User: What is the target here, and which part of it does the binder face?

Model: It is L-2-amino-thiazoline-4-carboxylic acid hydrolase from Desulfovibrionaceae, an enzyme; the sequence shown may be a single domain.

Target: MKEQPVSQLTRRCIEAELYGQLYETITEKLGKEAALEIIAENLRKTAFQAGQEFAALAQEKSLAHFATVVEIWKKGDAIEVADISIDGNTLSIEVVRCMYQESYRKMGLPEELCRMLSCSRDEPFAKGYSRKIRMERLTTLADGGNHCPFIFHWD

The site combines a helical face (A64, A67, T68, V70, E71, K74), a strand (V81 to D87) and nearby loops that include K2, P5 and K75. Greasy patches therefore sit among charged residues of both signs.

User: And the starting binder, a nanobody?

Starting binder: EVQLVESGGGLVQPGGSLRLSCAASDYSFGDYAFGWYRQAPGKGREFVAAIYTDGIKLYADSVKGRFTISRDNSKNTVYLQMNSLRAEDTAVYYCAALDVDGGGKMYWGQGTQVTVSS

Structure prediction before any mutation:
């Protein structure tokens, strides 16, 4: 029987538990504003590094390879993707359901941390993958929209 | 570890058609996303098409409307139907598999030559 790896959703929930505990401790020591700033900086750095590591799996960096991260993001029905397309130097990914935000809220994490943990990683991840990628996302499910329309431009 | 074997390449006239096959040797075929890449002499490897585990398909601009990727999970096989072939489609075509459970590790076949010439 093949050993199953930890899904991305499971990994993020394990990390979120620790971030929640750390958020409380730092808040007690330095206040809420400092706690959020410290965690946000850590999330940006780790997301950037994860993008670099994902790029290293490619023979050459490309939007086509970058797009395959969606398979990891959606494993176990963690997100629902309605469409993926590349047109010239633009990659579009249409996400219509997201379990990451829902899972963090179910864990009882503060709302400001839930939003940070779910949505603040995407752009740093893309920049870590390649400096030539620029991300646009006009609405998100976390902000009450009907979808998360990712647009990645390869400049 | 999945092994990939491509077949169906050959010589064809412009405007003609070919169907490439990629046989996969892993019990977990349904857990892989698959793609086709190609490499012309003196060029880098170029993305052609991908089919995701849920059936979503992705195509390079240069092949949209002419090529169709598909998969048959009962035969552990991925296909690339190539229609309206042009001279610039001449290349070695490689099948690729993305191991989703293996953290996104890519596996490659050995390639099959497609030559479009009068």
């Amino acid at each position: 029987m093949k050993e199953q790896p930890v899904s991305q959703l499971t990994r993020r929930c394990i990390e979120a538990e620790l971030y929640g505990q750390l958020y409380e401790t730092i808040t007690e020591k330095l206040g809420k504003e400092a706690a959020l700033e410290i965690i946000a900086e850590n999330l940006r750095k780790t997301a950037f590094q994860a993008g670099q590591e994902f790029a290293a799996l490619a023979q050459e960096k490309s939007l086509a390879h970058f797009a395959t991260v969606v398979e990891i993001w959606k494993k176990g029905d963690a997100i629902e993707v309605a469409d993926i397309s590349i047109d010239g130097n633009t990659l579009s990914i249409e996400v219509v359901r997201c379990m990451y935000q829902e899972s963090y809220r179910k864990m009882g994490l503060p709302e400001e941390l839930c939003r940070m943990l779910s949505c603040s990683r995407d752009e740093p991840f893309a920049k870590g993958y390649s400096r030539k990628i620029r991300m646009e996302r006009l609405t998100t499910l976390a902000d009450g929209g009907n979808h998360c329309p990712f647009i990645f431009h390869w400049d | 570890e999945v092994q990939l074997v491509e077949s169906g390449g050959g010589l064809v006239q412009p405007g003609g058609s070919l169907r490439l096959s990629c046989a996969a040797s892993d019990y977990s075929f349904g857990d892989y996303a698959f793609g086709w890449y190609r490499q012309a002499p003196g060029k880098g490897r170029e993305f052609v098409a991908a089919i995701y585990t849920d059936g979503i398909k992705l195509y390079a601009d240069s092949v949209k409307g002419r090529f169709t990727i598909s998969r048959d999970n009962s035969k552990n096989t991925v296909y690339l139907q190539m229609n309206s072939l042009r001279a610039e489609d001449t290349a070695v075509y490689y099948c690729a598999a993305l191991d989703v459970d293996g953290g996104g590790k890519m596996y490659w076949g050995q390639g099959t030559q497609v030559t479009v010439s009068s």

Model: Yes, with residues numbered sequentially along the chain. In the starting model, binder Y52 and T53 meet the helix around E71, D54 pairs with K74, I56 and L58 cover the strand, and D99 and D101 reach K2 and K75. Structures and rankings alike are computed, from a model that scores predicted interfaces; nothing here is a measurement.

User: The first candidate carries D54→W/K57→S. How does it compare with the parent?

Model: It ranks higher, and becomes the parent. D54 had a salt bridge with the target's K74. W54 gives that up and lies against V70, E71, K74, V81 and I84, while residue 57 touches I84 only lightly either way. The broad aromatic surface probably suits this mixed patch, though the two substitutions were not separated.

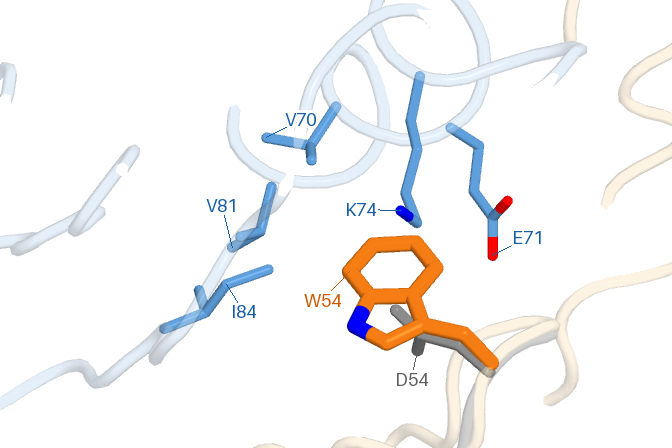
Close-up of D54→W, with the old side chain in gray, the new one in orange and the target's V70, E71, K74, V81 and I84 in blue. In every panel, a dashed line is a polar contact in that particular model; the text goes by what most predictions agree on, which may be fewer bonds.

User: Next, W54→D/I56→T on that parent?

Model: This candidate is much less likely to bind, by the model, so the parent stays. W54 covered V70 through I84, and I56 sat on V81 and I84. The model no longer places the binder reliably, so new contacts can't be read. A likely reason is that both changes remove greasy surface.

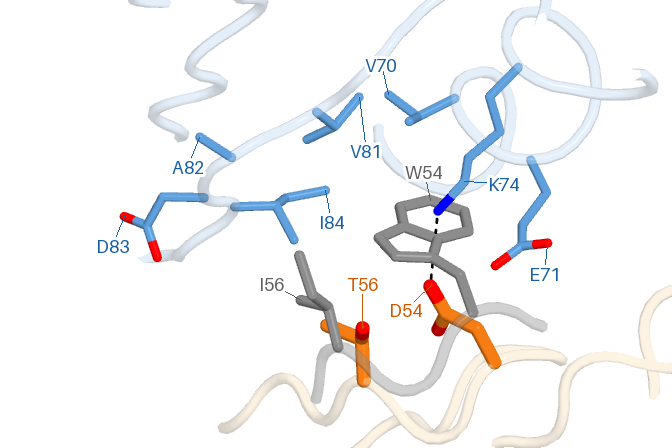
Close-up of W54→D/I56→T beside the target's V70, E71, K74, V81, A82, D83 and I84.

User: What about W54→L/Y59→F/G104→R?

Model: Predicted to bind far worse; the parent is kept. Again the modelled placement is unreliable. W54 made the broad contact, whereas Y59 and G104 only grazed I86 and L57. Leucine is greasy but smaller than tryptophan and not aromatic, which may matter, yet arginine at 104 could also be to blame.

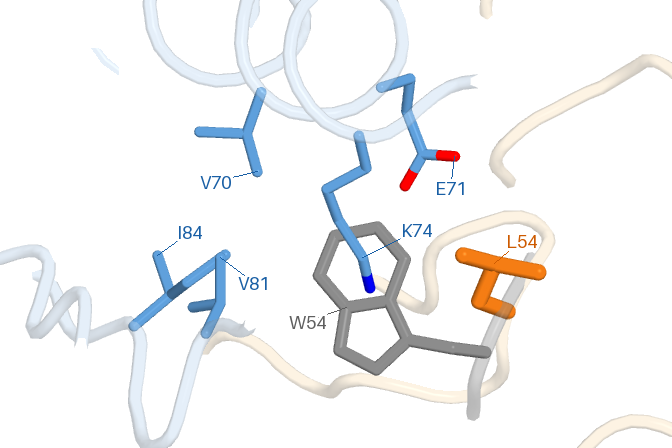
Close-up of W54→L beside the target's V70, E71, K74, V81 and I84.

User: Then D31→A/I56→R/L98→V?

Model: The candidate ranks lower, though not drastically, and is not carried forward. R56 gains a salt bridge with the target's D83 but loses I56's contact with V81, and W54 lets go of V81 and I84. A31 drops a light touch on K75, and V98 keeps T68 but not E71. The new charge pair apparently doesn't repay the lost greasy contact, even with a few gains from the third loop.

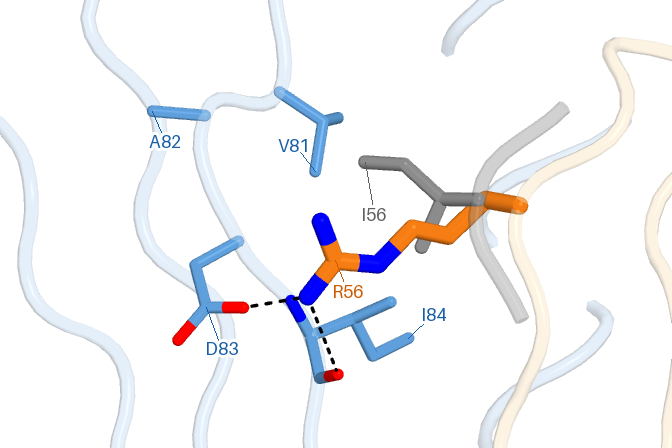
Close-up of I56→R beside the target's V81, A82, D83 and I84.

User: How does T53→M/L58→I/D101→R do?

Model: Far worse, by prediction, and the parent remains. T53 hydrogen-bonded to E71 through both backbone and side chain, L58 covered I84, S85 and I86, and D101 paired with K75. The binder's placement becomes uncertain. One plausible factor is R101, which puts positive charge where the parent faced a lysine, but the trial can't isolate it.

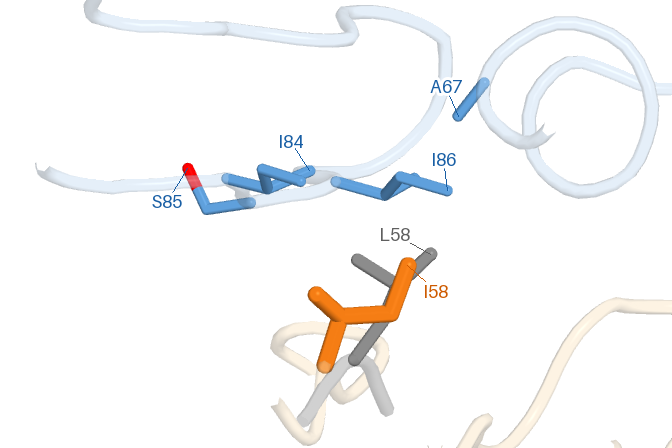
Close-up of L58→I beside the target's A67, I84, S85 and I86.

User: And A33→Y/I56→F/L98→V?

Model: This one is more likely to bind, by the model, and becomes the new parent. Y33 touches T68 as well as E71, where A33 met only E71. F56 reaches A82, D83 and I84 in place of V81 and I84. V98 keeps T68 but loses E71, and W54 loses I84. The added aromatic surface at 33 and 56 may outweigh those losses; which substitution matters most is unknown.

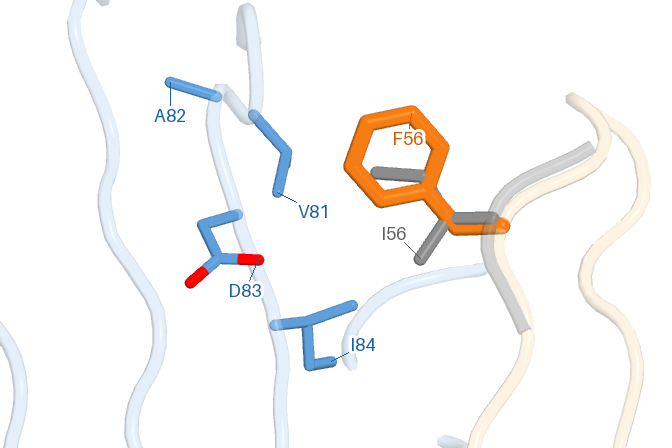
Close-up of I56→F beside the target's V81, A82, D83 and I84.

User: From there, Y52→I/W54→V/F56→W?

Model: It ranks far lower, so the parent holds. I52 keeps E71 but loses I84 and the side chain's hydrogen bond to the backbone of A67. V54 has no steady contact at all, while W56 holds the same three residues as F56. The small valine probably can't span the patch that W54 covered, and isoleucine can't hydrogen-bond through its side chain.

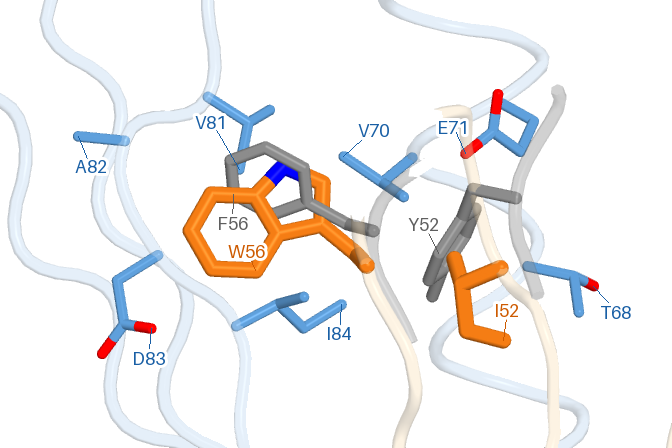
Close-up of Y52→I/F56→W beside the target's T68, V70, E71, V81, A82, D83 and I84.

User: Y33→I/W54→D/F56→R?

Model: Predicted to bind worse, and set aside. D54 regains the salt bridge with K74 but sits near E71, which is also negative. R56 bonds to the backbone of V81 and touches I84, yet lies near the positive K74. I33 keeps both of Y33's contacts. Like charges facing each other, along with lost greasy cover, fit the lower rank.

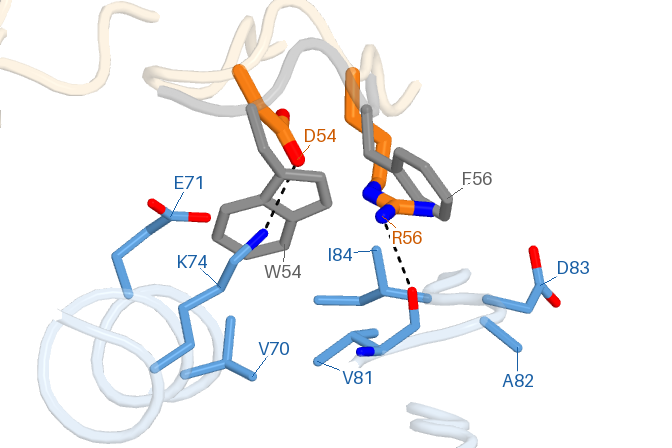
Close-up of W54→D/F56→R beside the target's V70, E71, K74, V81, A82, D83 and I84.

User: Y33→F/T53→M/D101→E?

Model: The drop is large, and the parent is unchanged. Y33 had lain against T68 and E71, T53 had hydrogen-bonded to E71, and D101 had met P5 and paired with K75. None of the replacements is placed reliably. Methionine can't copy threonine's side-chain hydrogen bond, a possible cause, but the three effects stay tangled.

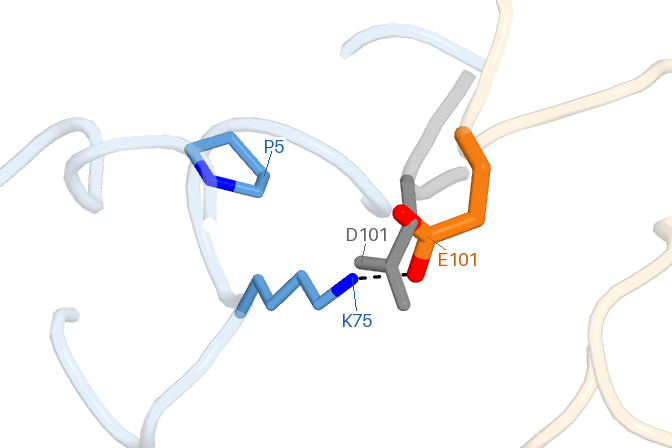
Close-up of D101→E beside the target's P5 and K75.

User: W54→D/F56→I/S57→T?

Model: Much less likely to bind than the parent, by the model, which therefore stands. D54 keeps only a salt bridge with K74, losing V70, E71 and V81. I56 returns to V81 and I84, giving up A82 and D83, and T57 still only brushes I84. The loss of tryptophan's wide surface is the most visible change, and a plausible reason.

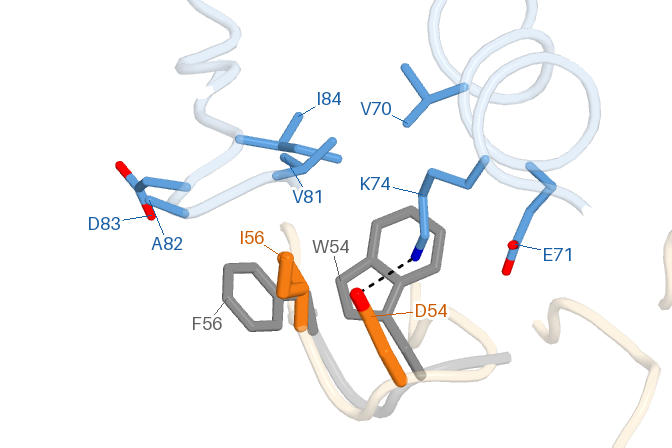
Close-up of W54→D/F56→I beside the target's V70, E71, K74, V81, A82, D83 and I84.

User: D31→Y/L58→F/Y59→N?

Model: It falls far below the parent and goes no further. Y31 trades a salt bridge with K75 for light touches on Q4 and K75. F58 still meets I84 and I86 but not S85, and N59 grazes I86 as Y59 did. Nearby, K64 loses its bond to the backbone of I86. Phenylalanine's bulk may disturb its neighbours, though the contacts don't settle it.

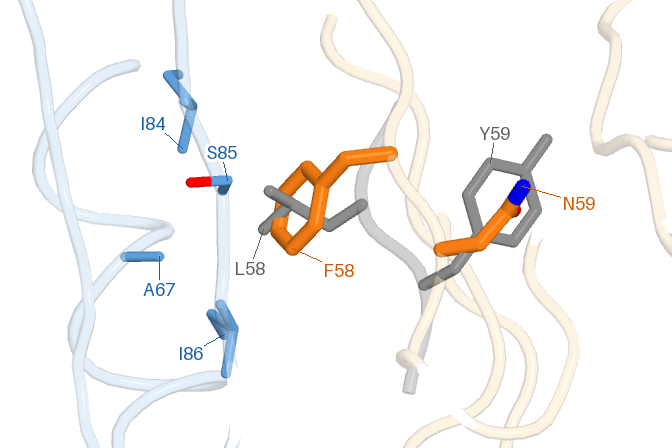
Close-up of L58→F/Y59→N beside the target's A67, I84, S85 and I86.

User: Y33→F/Y52→E/G104→P?

Model: Far worse again in the predictions, with the parent retained. Y52 had met E71 and I84 and bonded to the backbone of A67; Y33 had touched T68 and E71. The new placement isn't dependable. E52 would bring negative charge toward E71, a likely problem, but proline at 104 might also reshape the loop.

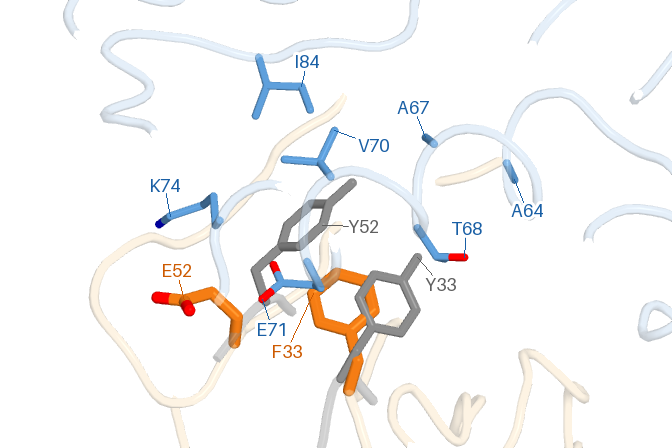
Close-up of Y33→F/Y52→E beside the target's A64, A67, T68, V70, E71, K74 and I84.

User: F56→M/S57→K/Y59→V?

Model: This candidate is predicted to bind better, and replaces the parent. M56 meets V81, D83 and I84, exchanging F56's A82 for V81. K57 and V59 keep the same light touches on I84 and I86. Binder F47 gains I86, while D31 loses its salt bridge with K75. Methionine is greasy and flexible, which may suit this strand, but the contacts explain the gain only in part.

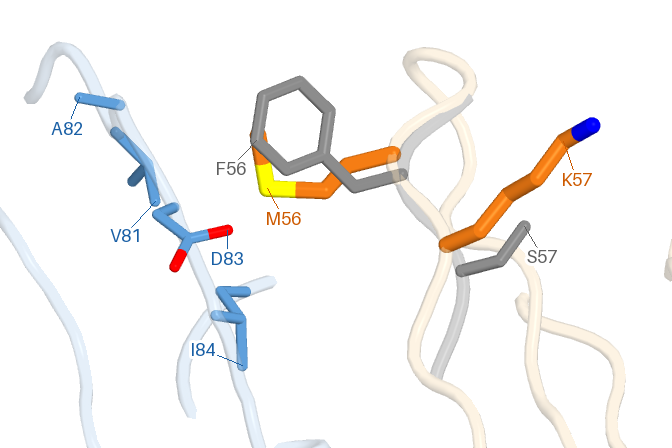
Close-up of F56→M/S57→K beside the target's V81, A82, D83 and I84.

User: On this parent, W54→D/D101→E?

Model: The rank drops a long way, so the parent stays. E101 preserves the salt bridge with K75. D54 pairs with K74 but loses V70, E71, V81 and I84. That points to the missing tryptophan surface as the likelier cause, without proving it.

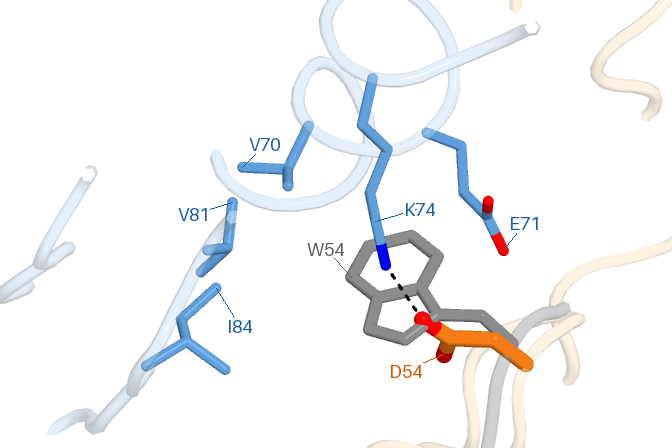
Close-up of W54→D beside the target's V70, E71, K74, V81 and I84.

User: Y52→F/T53→I/G102→D?

Model: Much less likely to bind, by the model, and not adopted. F52 still covers A67, E71 and I84 but lacks the hydroxyl, so the bond to A67's backbone is gone. I53 keeps its backbone bond to E71 and loses the side-chain one. D102 loses a light touch on K2. Missing polar contacts probably contribute, since much of the greasy contact survives.

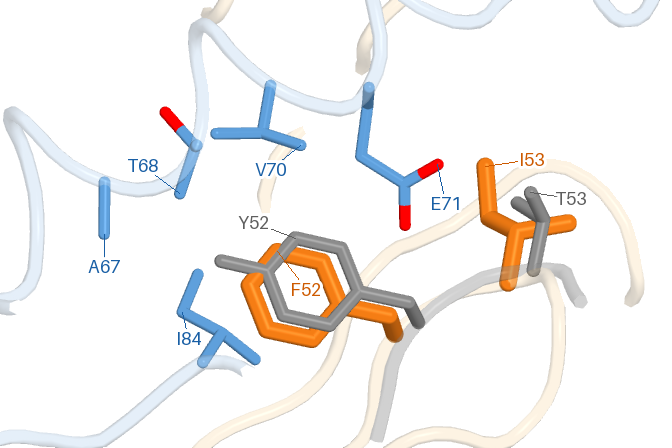
Close-up of Y52→F/T53→I beside the target's A67, T68, V70, E71 and I84.

User: Last, W54→D/M56→I/V59→Y?

Model: It ranks far below the parent, which is kept. D54 is again left with just the K74 salt bridge. I56 holds V81 and I84 but not D83, Y59 grazes I86 as V59 did, and F47 loses I86. Less greasy cover is the simplest reading, even with small gains elsewhere.

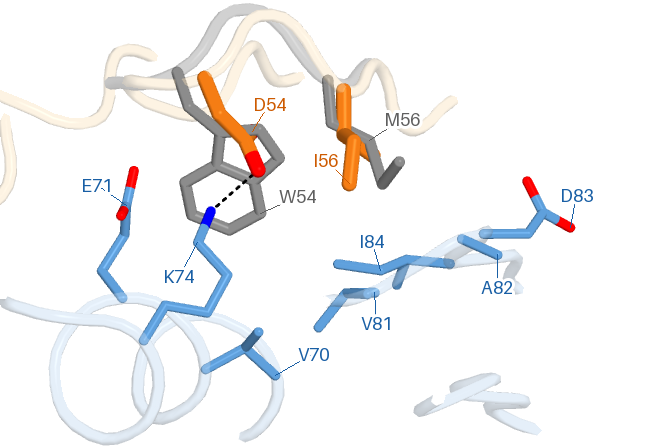
Close-up of W54→D/M56→I beside the target's V70, E71, K74, V81, A82, D83 and I84.

User: So which design ends up best?

Model: The F56→M/S57→K/Y59→V candidate, which is predicted to bind far better than the start. Its net changes are A33→Y, D54→W, I56→M, Y59→V and L98→V; residue 57 is back to lysine.

Final binder: EVQLVESGGGLVQPGGSLRLSCAASDYSFGDYYFGWYRQAPGKGREFVAAIYTWGMKLVADSVKGRFTISRDNSKNTVYLQMNSLRAEDTAVYYCAAVDVDGGGKMYWGQGTQVTVSS

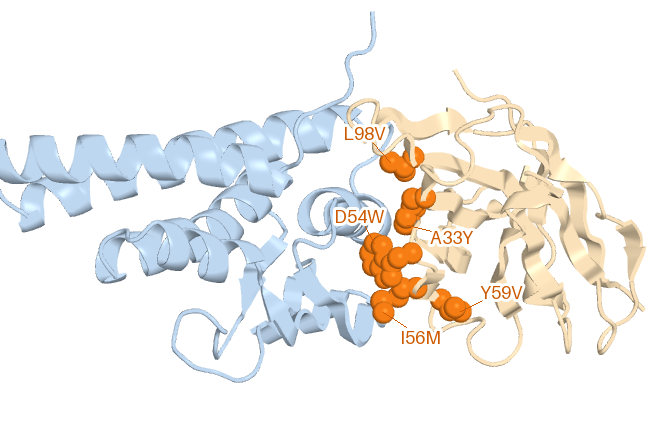
The whole final complex, with the target in pale blue, the binder in pale orange and the side chains that differ from the start as orange spheres.

User: What does this target want from a binder?

Model: The predictions favor a broad aromatic at 54, against V70, E71, K74, V81 and I84. Every candidate that replaced W54 with aspartate, leucine or valine ranked lower, always alongside other substitutions. A salt bridge with K74 alone looks like a poor exchange.

At 56, they favor a greasy side chain along V81 to I84: phenylalanine and then methionine came in with improvements, while threonine and arginine came with losses. Greasiness isn't enough, as the tryptophan candidate also fell, with 52 and 54 changed too.

Keep Y52 and T53, which combine surface contact with hydrogen bonds to A67's backbone and to E71. Keep L58 on the strand, since isoleucine and phenylalanine both appeared in losing candidates. Tyrosine at 33 arrived with a gain, and its replacements did not help.

Acids at 99 and 101 suit K2 and K75, though 99 was never varied and 101 never changed alone. D31 seems less essential, because its salt bridge is absent from the best design. Positions 57 and 59 touch the target lightly and tolerate some change.

Avoid placing acids near E71 or positive side chains near K74 and K75, and don't trade greasy cover for a single charge pair. These are lessons about predictions; whether any of these designs really binds is unknown.